# Substitutions in a nanobody against an HMA domain-containing protein

Target, an HMA domain-containing protein: MIGGTVFQVTGMTCSHCEASVEKAVSAIDGIKAVKANASKGEIKVKGDLTEEVVKKIKEAVSEAGFSVKD

Starting nanobody (numbered sequentially, like the target): QVQLVESGGGLVQAGDSLRLSCAASGRADSRNQDGWFRQALGKEREFVAVINWSTGSTYYTDSVKGRFTISRDNAKNTVYLQMNSLKPEDTAVYYCARALYAADELIDDEDFYHYWGQGTQVTVSS

In silico complex, binder last:
């Protein structure tokens, strides 16, 4: 999937939270762009989102201290 | 924290040229893309042009291809939009913006842009 994909993320409350998630997710191979929006509780991700990359996104969000909603 | 400040807007006649500048308070890194967007009165903001810091690649919306050129000056931490053969349809507020955490694919979706300037008015009379 080449276009932007939105993930719902719980626990993001401020701009520092956004930067942490963005840095973590942007480090994953296959990610072309990421933008977090704490006010919406979302991240928007652009890239080749294979099952493995999606798993890594969820892990990166968890390691940053937040959770991807299923 | 990055501040972006546009300048160079004004009132010109159709067929004229203008050069917009976007001065940034912080230097771009290899994951940044810098772009120009515009918003005409009563319309949604639309993508105009983007340059990728890691590749130097550029991309333009169709209505400006061949007329507008985006460029940058690393020493001045400034991005430019050279606008030639201006048309009344180009009348808008022009915003520069910076996307962080981007790879080599050029981004025309404003939702991925983190920092925005205040805008500069360009008015093209017929």
């Amino acid at each position: 999937m080449i276009g932007g994909t939105v993930f719902q993320v719980t626990g993001m409350t401020c701009s520092h939270c956004e930067a942490s998630v963005e840095k973590a997710v942007s480090a994953i191979d296959g990610i072309k762009a990421v933008k977090a929006n704490a006010s919406k509780g979302e991240i928007k991700v652009k890239g080749d989102l294979t099952e493995e990359v999606v798993k890594k996104i969820k892990e990166a969000v968890s390691e940053a201290g937040f959770s991807v909603k299923d | 924290q990055v501040q972006l400040v546009e300048s160079g807007g004004g009132l010109v006649q159709a067929g004229d040229s203008l050069r917009l500048s976007c001065a940034a308070s912080g230097r771009a890194d290899s994951r940044n893309q810098d772009g120009w967007f515009r918003q005409a009165l009563g319309k949604e903001r639309e993508f105009v042009a983007v340059i990728n810091w890691s590749t130097g690649s550029t991309y333009y919306t169709d209505s400006v291809k061949g007329r507008f050129t985006i460029s940058r000056d690393n020493a001045k931490n400034t991005v430019y939009l050279q606008m030639n053969s201006l048309k009344p349809e180009d009348t808008a507020v022009y915003y520069c913006a910076r996307a962080l955490y981007a790879a080599d694919e050029l981004i025309d979706d404003e939702d991925f842009y983190h920092y925005w300037g205040q805008g500069t008015q360009v008015t093209v009379s017929s």

All structures and outcomes here are computational predictions, and none has been tested experimentally.

## A103S and F112L

Q: What do A103S and F112L do to the starting nanobody?

A: The modelled interface deteriorates. In CDR3, S103 keeps alanine's backbone hydrogen bond to target K32. F112 lies against target strand residues A33, V34, K44, V45 and K46, but the smaller leucine misses V45, a possible cause. Binder H114 also trades its hydrogen bond to target E22 for one to the V34 backbone.

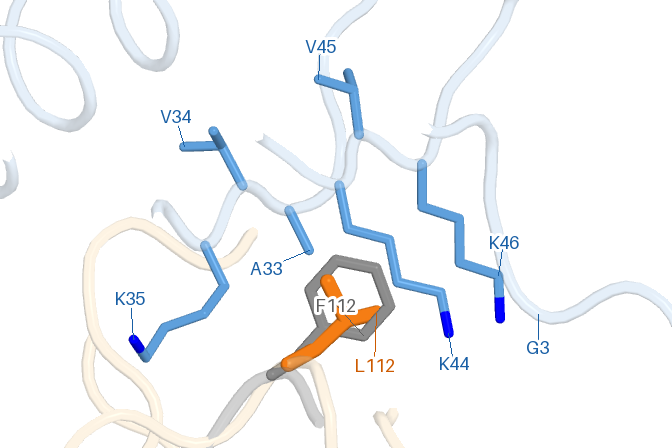
F112L among target A33, V34 and K44 to K46, with the old side chain gray, the new one orange and target residues blue. The close-ups each come from a single predicted structure, whose polar contacts are dashed; the discussion ignores those that don't recur across predictions.

## Y101K and F112I

Q: How does the starting nanobody respond to Y101K with F112I?

A: Predicted affinity decreases sharply. Y101 normally rests on target helix residues E22, K23 and S26. With both aromatic rings replaced, the nanobody cannot be placed reliably, and neither substitution can be singled out.

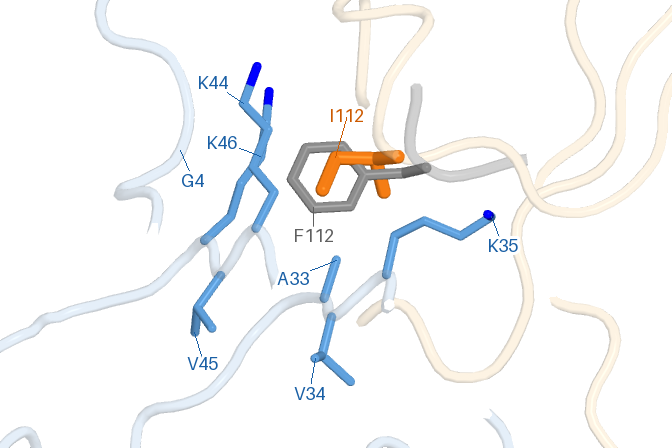
F112I beside target A33, V34 and K44 to K46.

## N32S and A103D

Q: What happens with N32S and A103D?

A: The modelled interface improves, making this the best design so far. D103 keeps the backbone hydrogen bond and adds a salt bridge to target K32. Binder position 32, in CDR1, has no persistent target contact before or after. The charge pair may help, but its effect is not isolated.

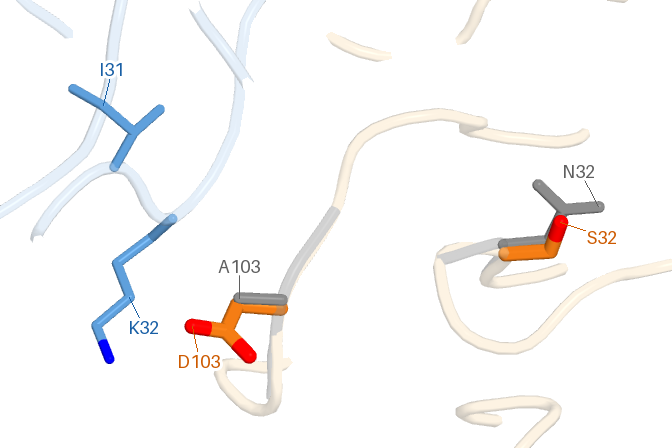
A103D and N32S, shown with target I31 and K32.

## R31G and D111N

Q: With N32S and A103D carried forward, what do R31G and D111N do?

A: They are predicted to be very damaging. Glycine loses R31's hydrogen bond to the backbone of target S26. Neutral N111 still touches target K44 but cannot form a salt bridge, and binder D109 loses its bridge to K44 too. A new backbone hydrogen bond from binder Y101 to target V34 does not compensate.

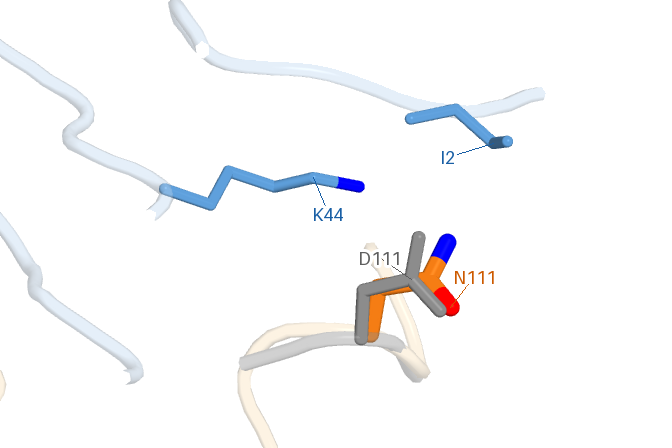
D111N near target I2 and K44.

## D109T and D111Q

Q: How do D109T and D111Q fare?

A: The modelled interface deteriorates severely, with no dependable binding position. Both aspartates pair with target K44, and both replacements are neutral, suggesting that this lysine needs a negative partner.

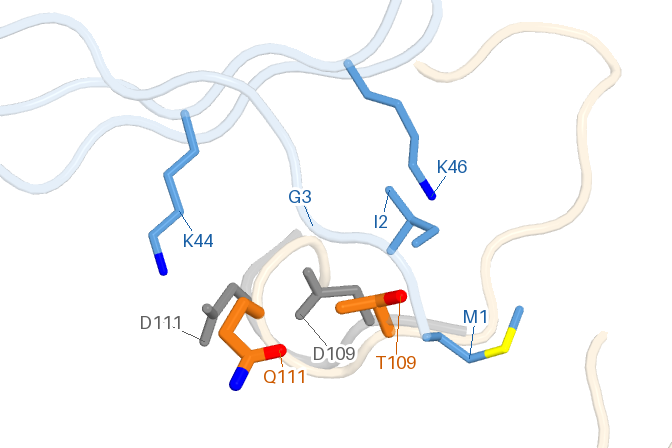
D109T and D111Q with target M1, I2, G3, K44 and K46.

## F112P and Y113T

Q: What follows from F112P with Y113T?

A: Predicted affinity falls steeply, and the complex becomes uncertain. Y113 only grazes target K35, whereas F112 makes broad contact with the strands. Proline removes that ring and constrains the backbone, making it the likelier cause, though this pair cannot establish that.

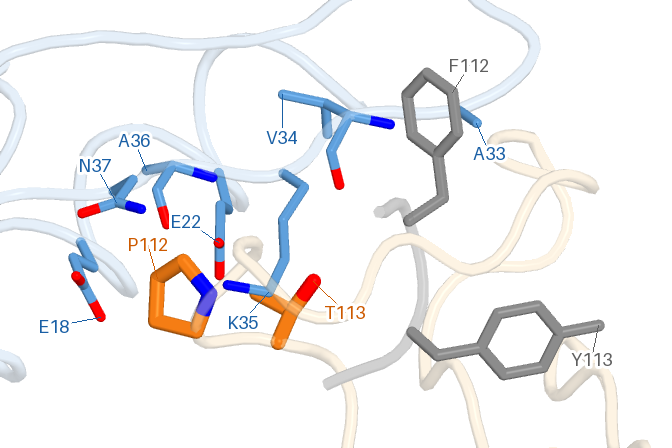
F112P and Y113T laid onto the earlier design's pose, near target E22 and A33 to N37.

## D109N and F112Y

Q: What is the effect of D109N and F112Y?

A: The pair is predicted to be highly damaging. N109 gives up the salt bridge to target K44, and binder D111 no longer rests against that lysine. Y112 hydrogen-bonds to the backbone of target G3 and G4 but leaves V34 and V45. The new polar contacts apparently cannot offset the losses.

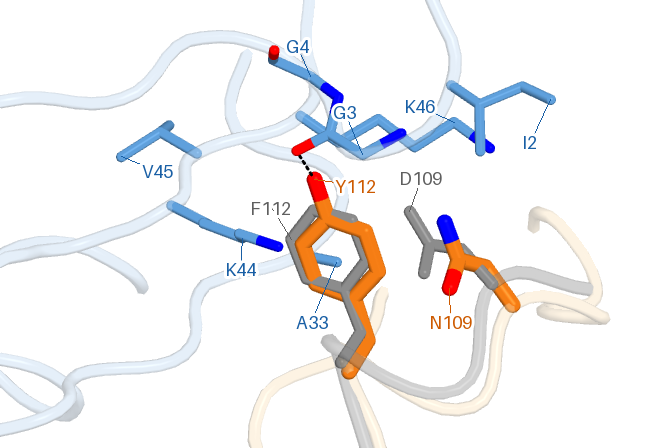
F112Y and D109N with target G3, G4, A33 and K44 to K46.

## Y101S and F112Y

Q: And F112Y together with Y101S?

A: Predicted affinity again drops greatly, this time without a credible placement. Serine offers the target helix much less surface than tyrosine, while Y112 brings a hydroxyl to a site lined partly by valines. Either could contribute.

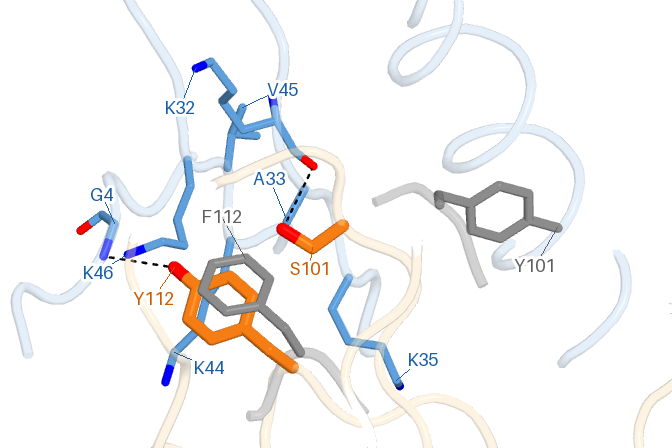
F112Y and Y101S with target K32, A33, K35 and K44 to K46.

## F112M

Q: What does F112M do alone?

A: The modelled interface deteriorates. Methionine reaches target K35 but loses V45. Binder E105 also loses its salt bridge to target K46, and D111 its close fit against target K44. A flexible chain seems to support the surrounding contacts less well than a rigid ring.

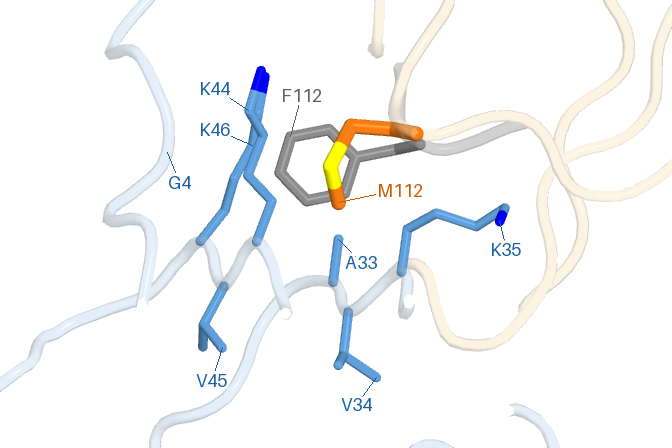
F112M among target A33 to K35 and K44 to K46.

## F112P

Q: How does F112P fare with Y113 left in place?

A: It is predicted to be severely damaging, leaving no trustworthy complex. Proline alone is therefore enough, probably because it cannot span the strands as phenylalanine does and may distort CDR3.

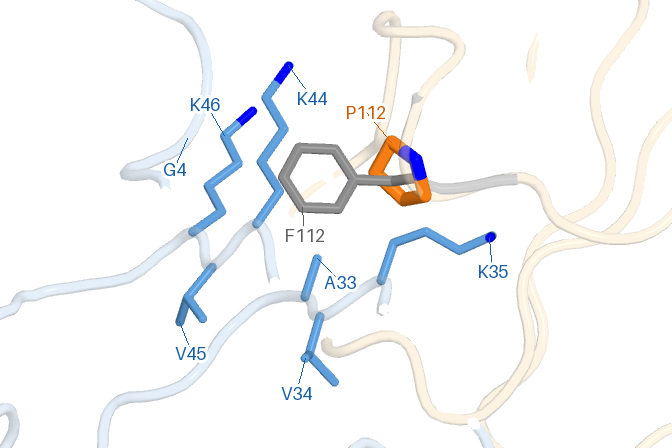
F112P laid onto the earlier design's pose, by target A33, V34 and K44 to K46.

## Y101R

Q: What does Y101R change?

A: Predicted affinity increases, and this becomes the best design so far. Arginine gives up contact with target S26 here, but stays against E22 and K23 and adds a salt bridge to E22. Its long chain seems to preserve packing while supplying a complementary charge. The earlier lysine came with F112I, so it says little about charge here.

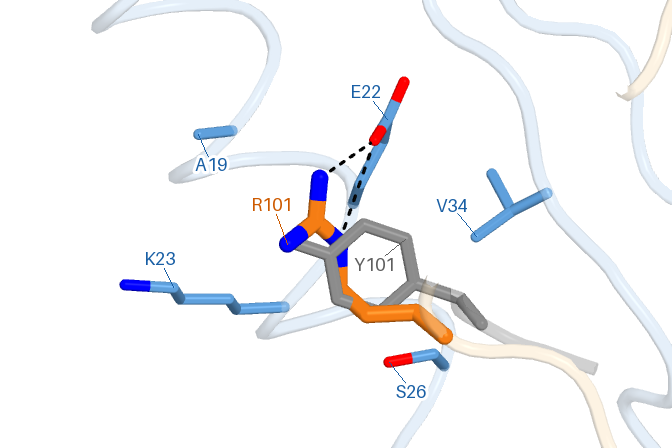
Y101R beside target A19, E22, K23 and S26.

## D103S

Q: With Y101R carried forward, what does D103S do?

A: It is predicted to be tolerated, with essentially no change, and D103 stays. Serine loses the salt bridge to target K32 but retains the packing and backbone hydrogen bond. The bridge thus appears dispensable, which cautions against crediting it for the earlier gain.

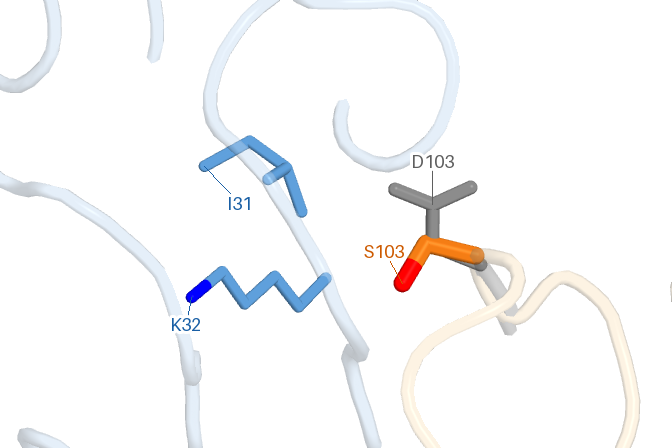
D103S beside target I31 and K32.

## R101N and D103E

Q: What comes of R101N with D103E?

A: The modelled interface deteriorates markedly. The short, neutral N101 loses the salt bridge to target E22 and only brushes the surface. E103 keeps the backbone hydrogen bond to target K32 but forms no salt bridge. Since serine also lacks that bridge without harm, R101N is the likelier cause.

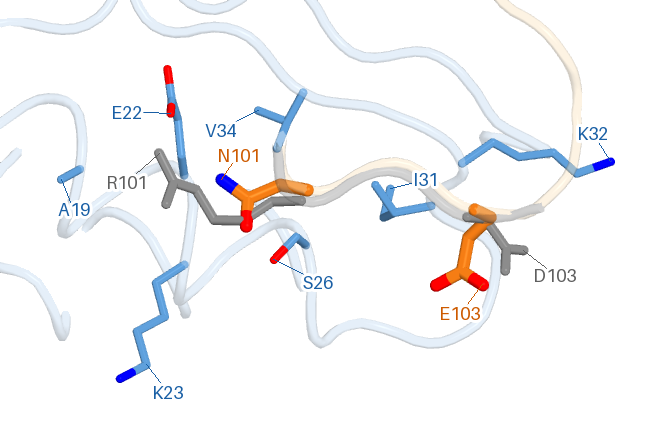
R101N and D103E with target E22, K23, S26, K32 and V34.

## I107A

Q: What is the result of I107A?

A: Predicted affinity decreases greatly, and the nanobody has no settled position. I107 makes only light contact with target A33, which does not explain so large an effect. Its bulk may help shape CDR3.

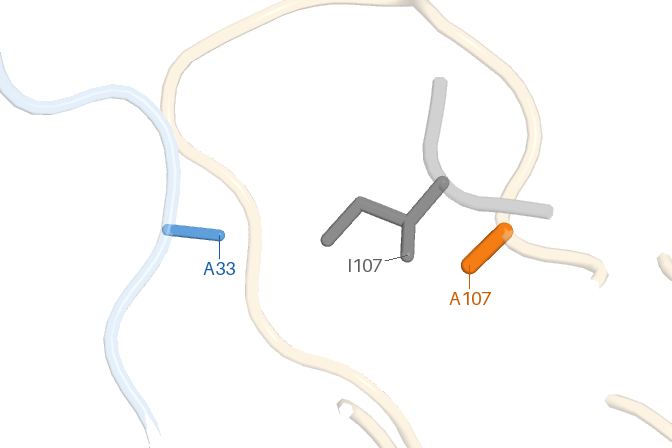
I107A near target A33.

## E105W

Q: How does E105W affect the design?

A: It is predicted to be very damaging, with no reliable docking arrangement. E105 forms a salt bridge with target K46. Tryptophan removes the charge and adds bulk, and either could disturb this lysine-rich surface.

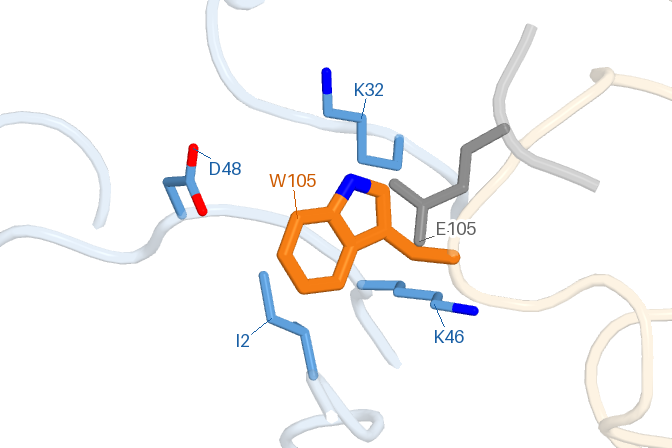
E105W laid onto the earlier design's pose, near target K32, K46 and D48.

## A99V and D103A

Q: What do A99V and D103A do together?

A: They are predicted to be advantageous, giving a new best design so far. A103 drops the salt bridge to target K32 but keeps the backbone hydrogen bond. Position 99 has no lasting target contact either way, yet binder I107 now sits more firmly against target A33. Valine may steady the base of CDR3, though neither substitution is isolated.

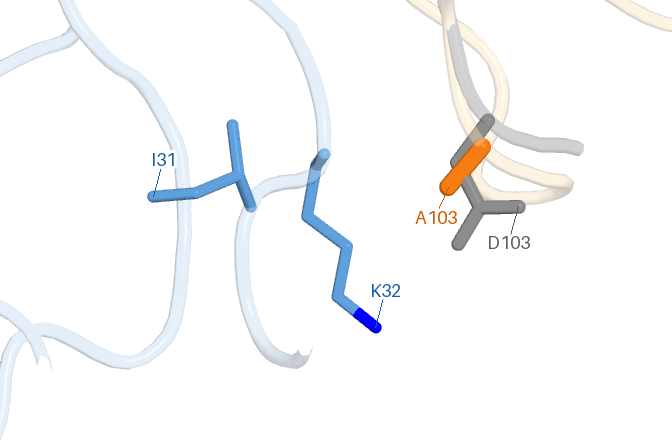
D103A beside target I31 and K32.

## A103F and Y113W

Q: Building on A99V and D103A, how do A103F and Y113W fare?

A: Predicted affinity declines sharply. F103 keeps the backbone hydrogen bond to target K32 but shifts its packing to I31. W113, like tyrosine, only skims target K35. These modest contact changes leave the loss unexplained, though the larger rings may crowd the loop.

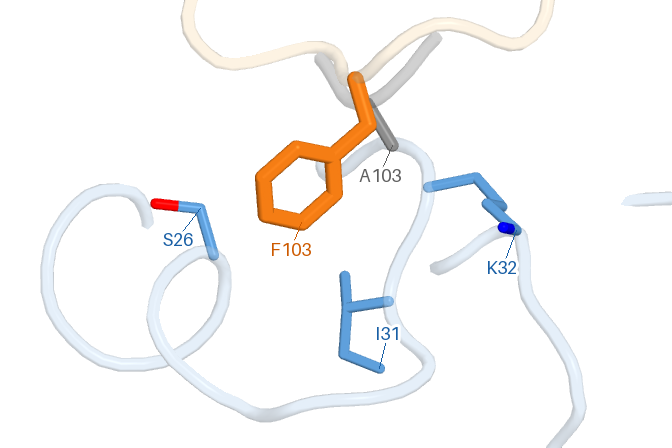
A103F near target S26, I31 and K32.

## R31L and E105R

Q: What happens with R31L and E105R?

A: The modelled interface deteriorates drastically, and no convincing complex emerges. Leucine's side chain cannot hydrogen-bond to the backbone of target S26. R105 puts a positive charge where glutamate meets target K32 and K46, so repulsion plausibly contributes.

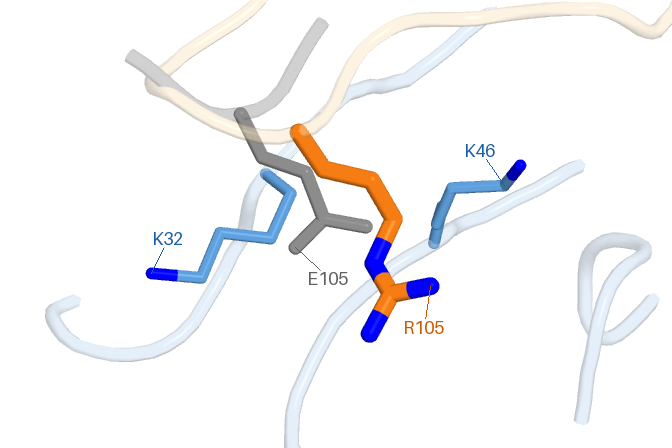
E105R near target K32 and K46.

## E105A and F112L

Q: How does the design respond to E105A with F112L?

A: The pair is predicted to be strongly damaging. A105 still touches target K32 but loses the salt bridge to K46. L112 again misses target V45, and binder H114 again hydrogen-bonds to the target V34 backbone. The loss exceeds that of A103S with F112L, hinting that E105's charge matters, although the backgrounds differ.

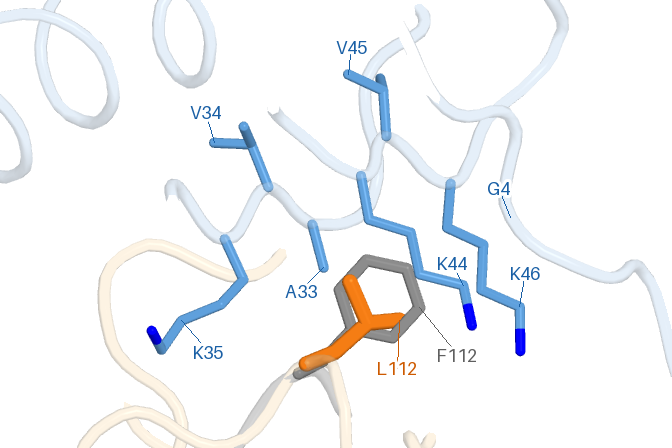
F112L among target A33, V34 and K44 to K46.

## The resulting design

The best design overall carries N32S, A99V and Y101R, with position 103 back at alanine. Its predicted affinity is far higher than the starting nanobody's, though the modelled interface is only moderately certain.

Final sequence: QVQLVESGGGLVQAGDSLRLSCAASGRADSRSQDGWFRQALGKEREFVAVINWSTGSTYYTDSVKGRFTISRDNAKNTVYLQMNSLKPEDTAVYYCARVLRAADELIDDEDFYHYWGQGTQVTVSS

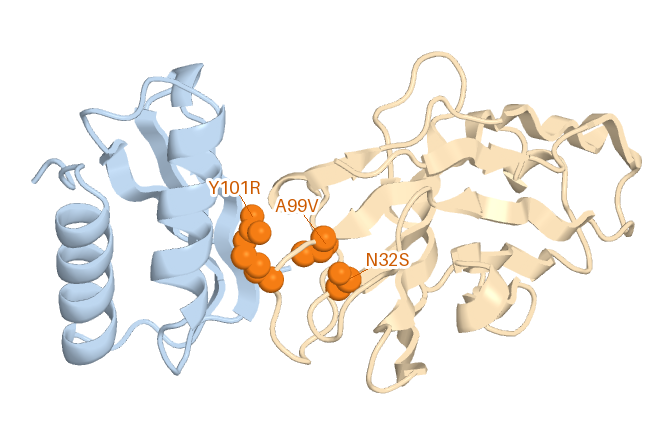
The whole final complex, with the target pale blue, the binder pale orange and side chains that differ from the start as orange spheres.

## What this target wants

The predictions favor a CDR3 that combines packing with complementary charge. Phenylalanine at binder position 112 covers the target strands around A33, V34 and V45, and every design replacing it fares worse. Acidic residues at 105, 109 and 111 meet target K46 and K44. At 101, arginine is favored for lying along the target helix and pairing with E22, to which binder H114 also hydrogen-bonds.

Position 103 bonds to target K32 through its backbone and appears to suit small side chains, with no need for charge. The models also favor keeping I107, and probably R31 for its hydrogen bond to target S26, although R31 is never changed alone. Binder S32 and V99 accompany gains without persistent target contact, and their separate effects are unknown.

The predictions argue against neutralizing or reversing the acidic positions, replacing F112 (especially with proline) and trimming I107. Less certainly, they disfavor short side chains at 101 and bulky ones at 103.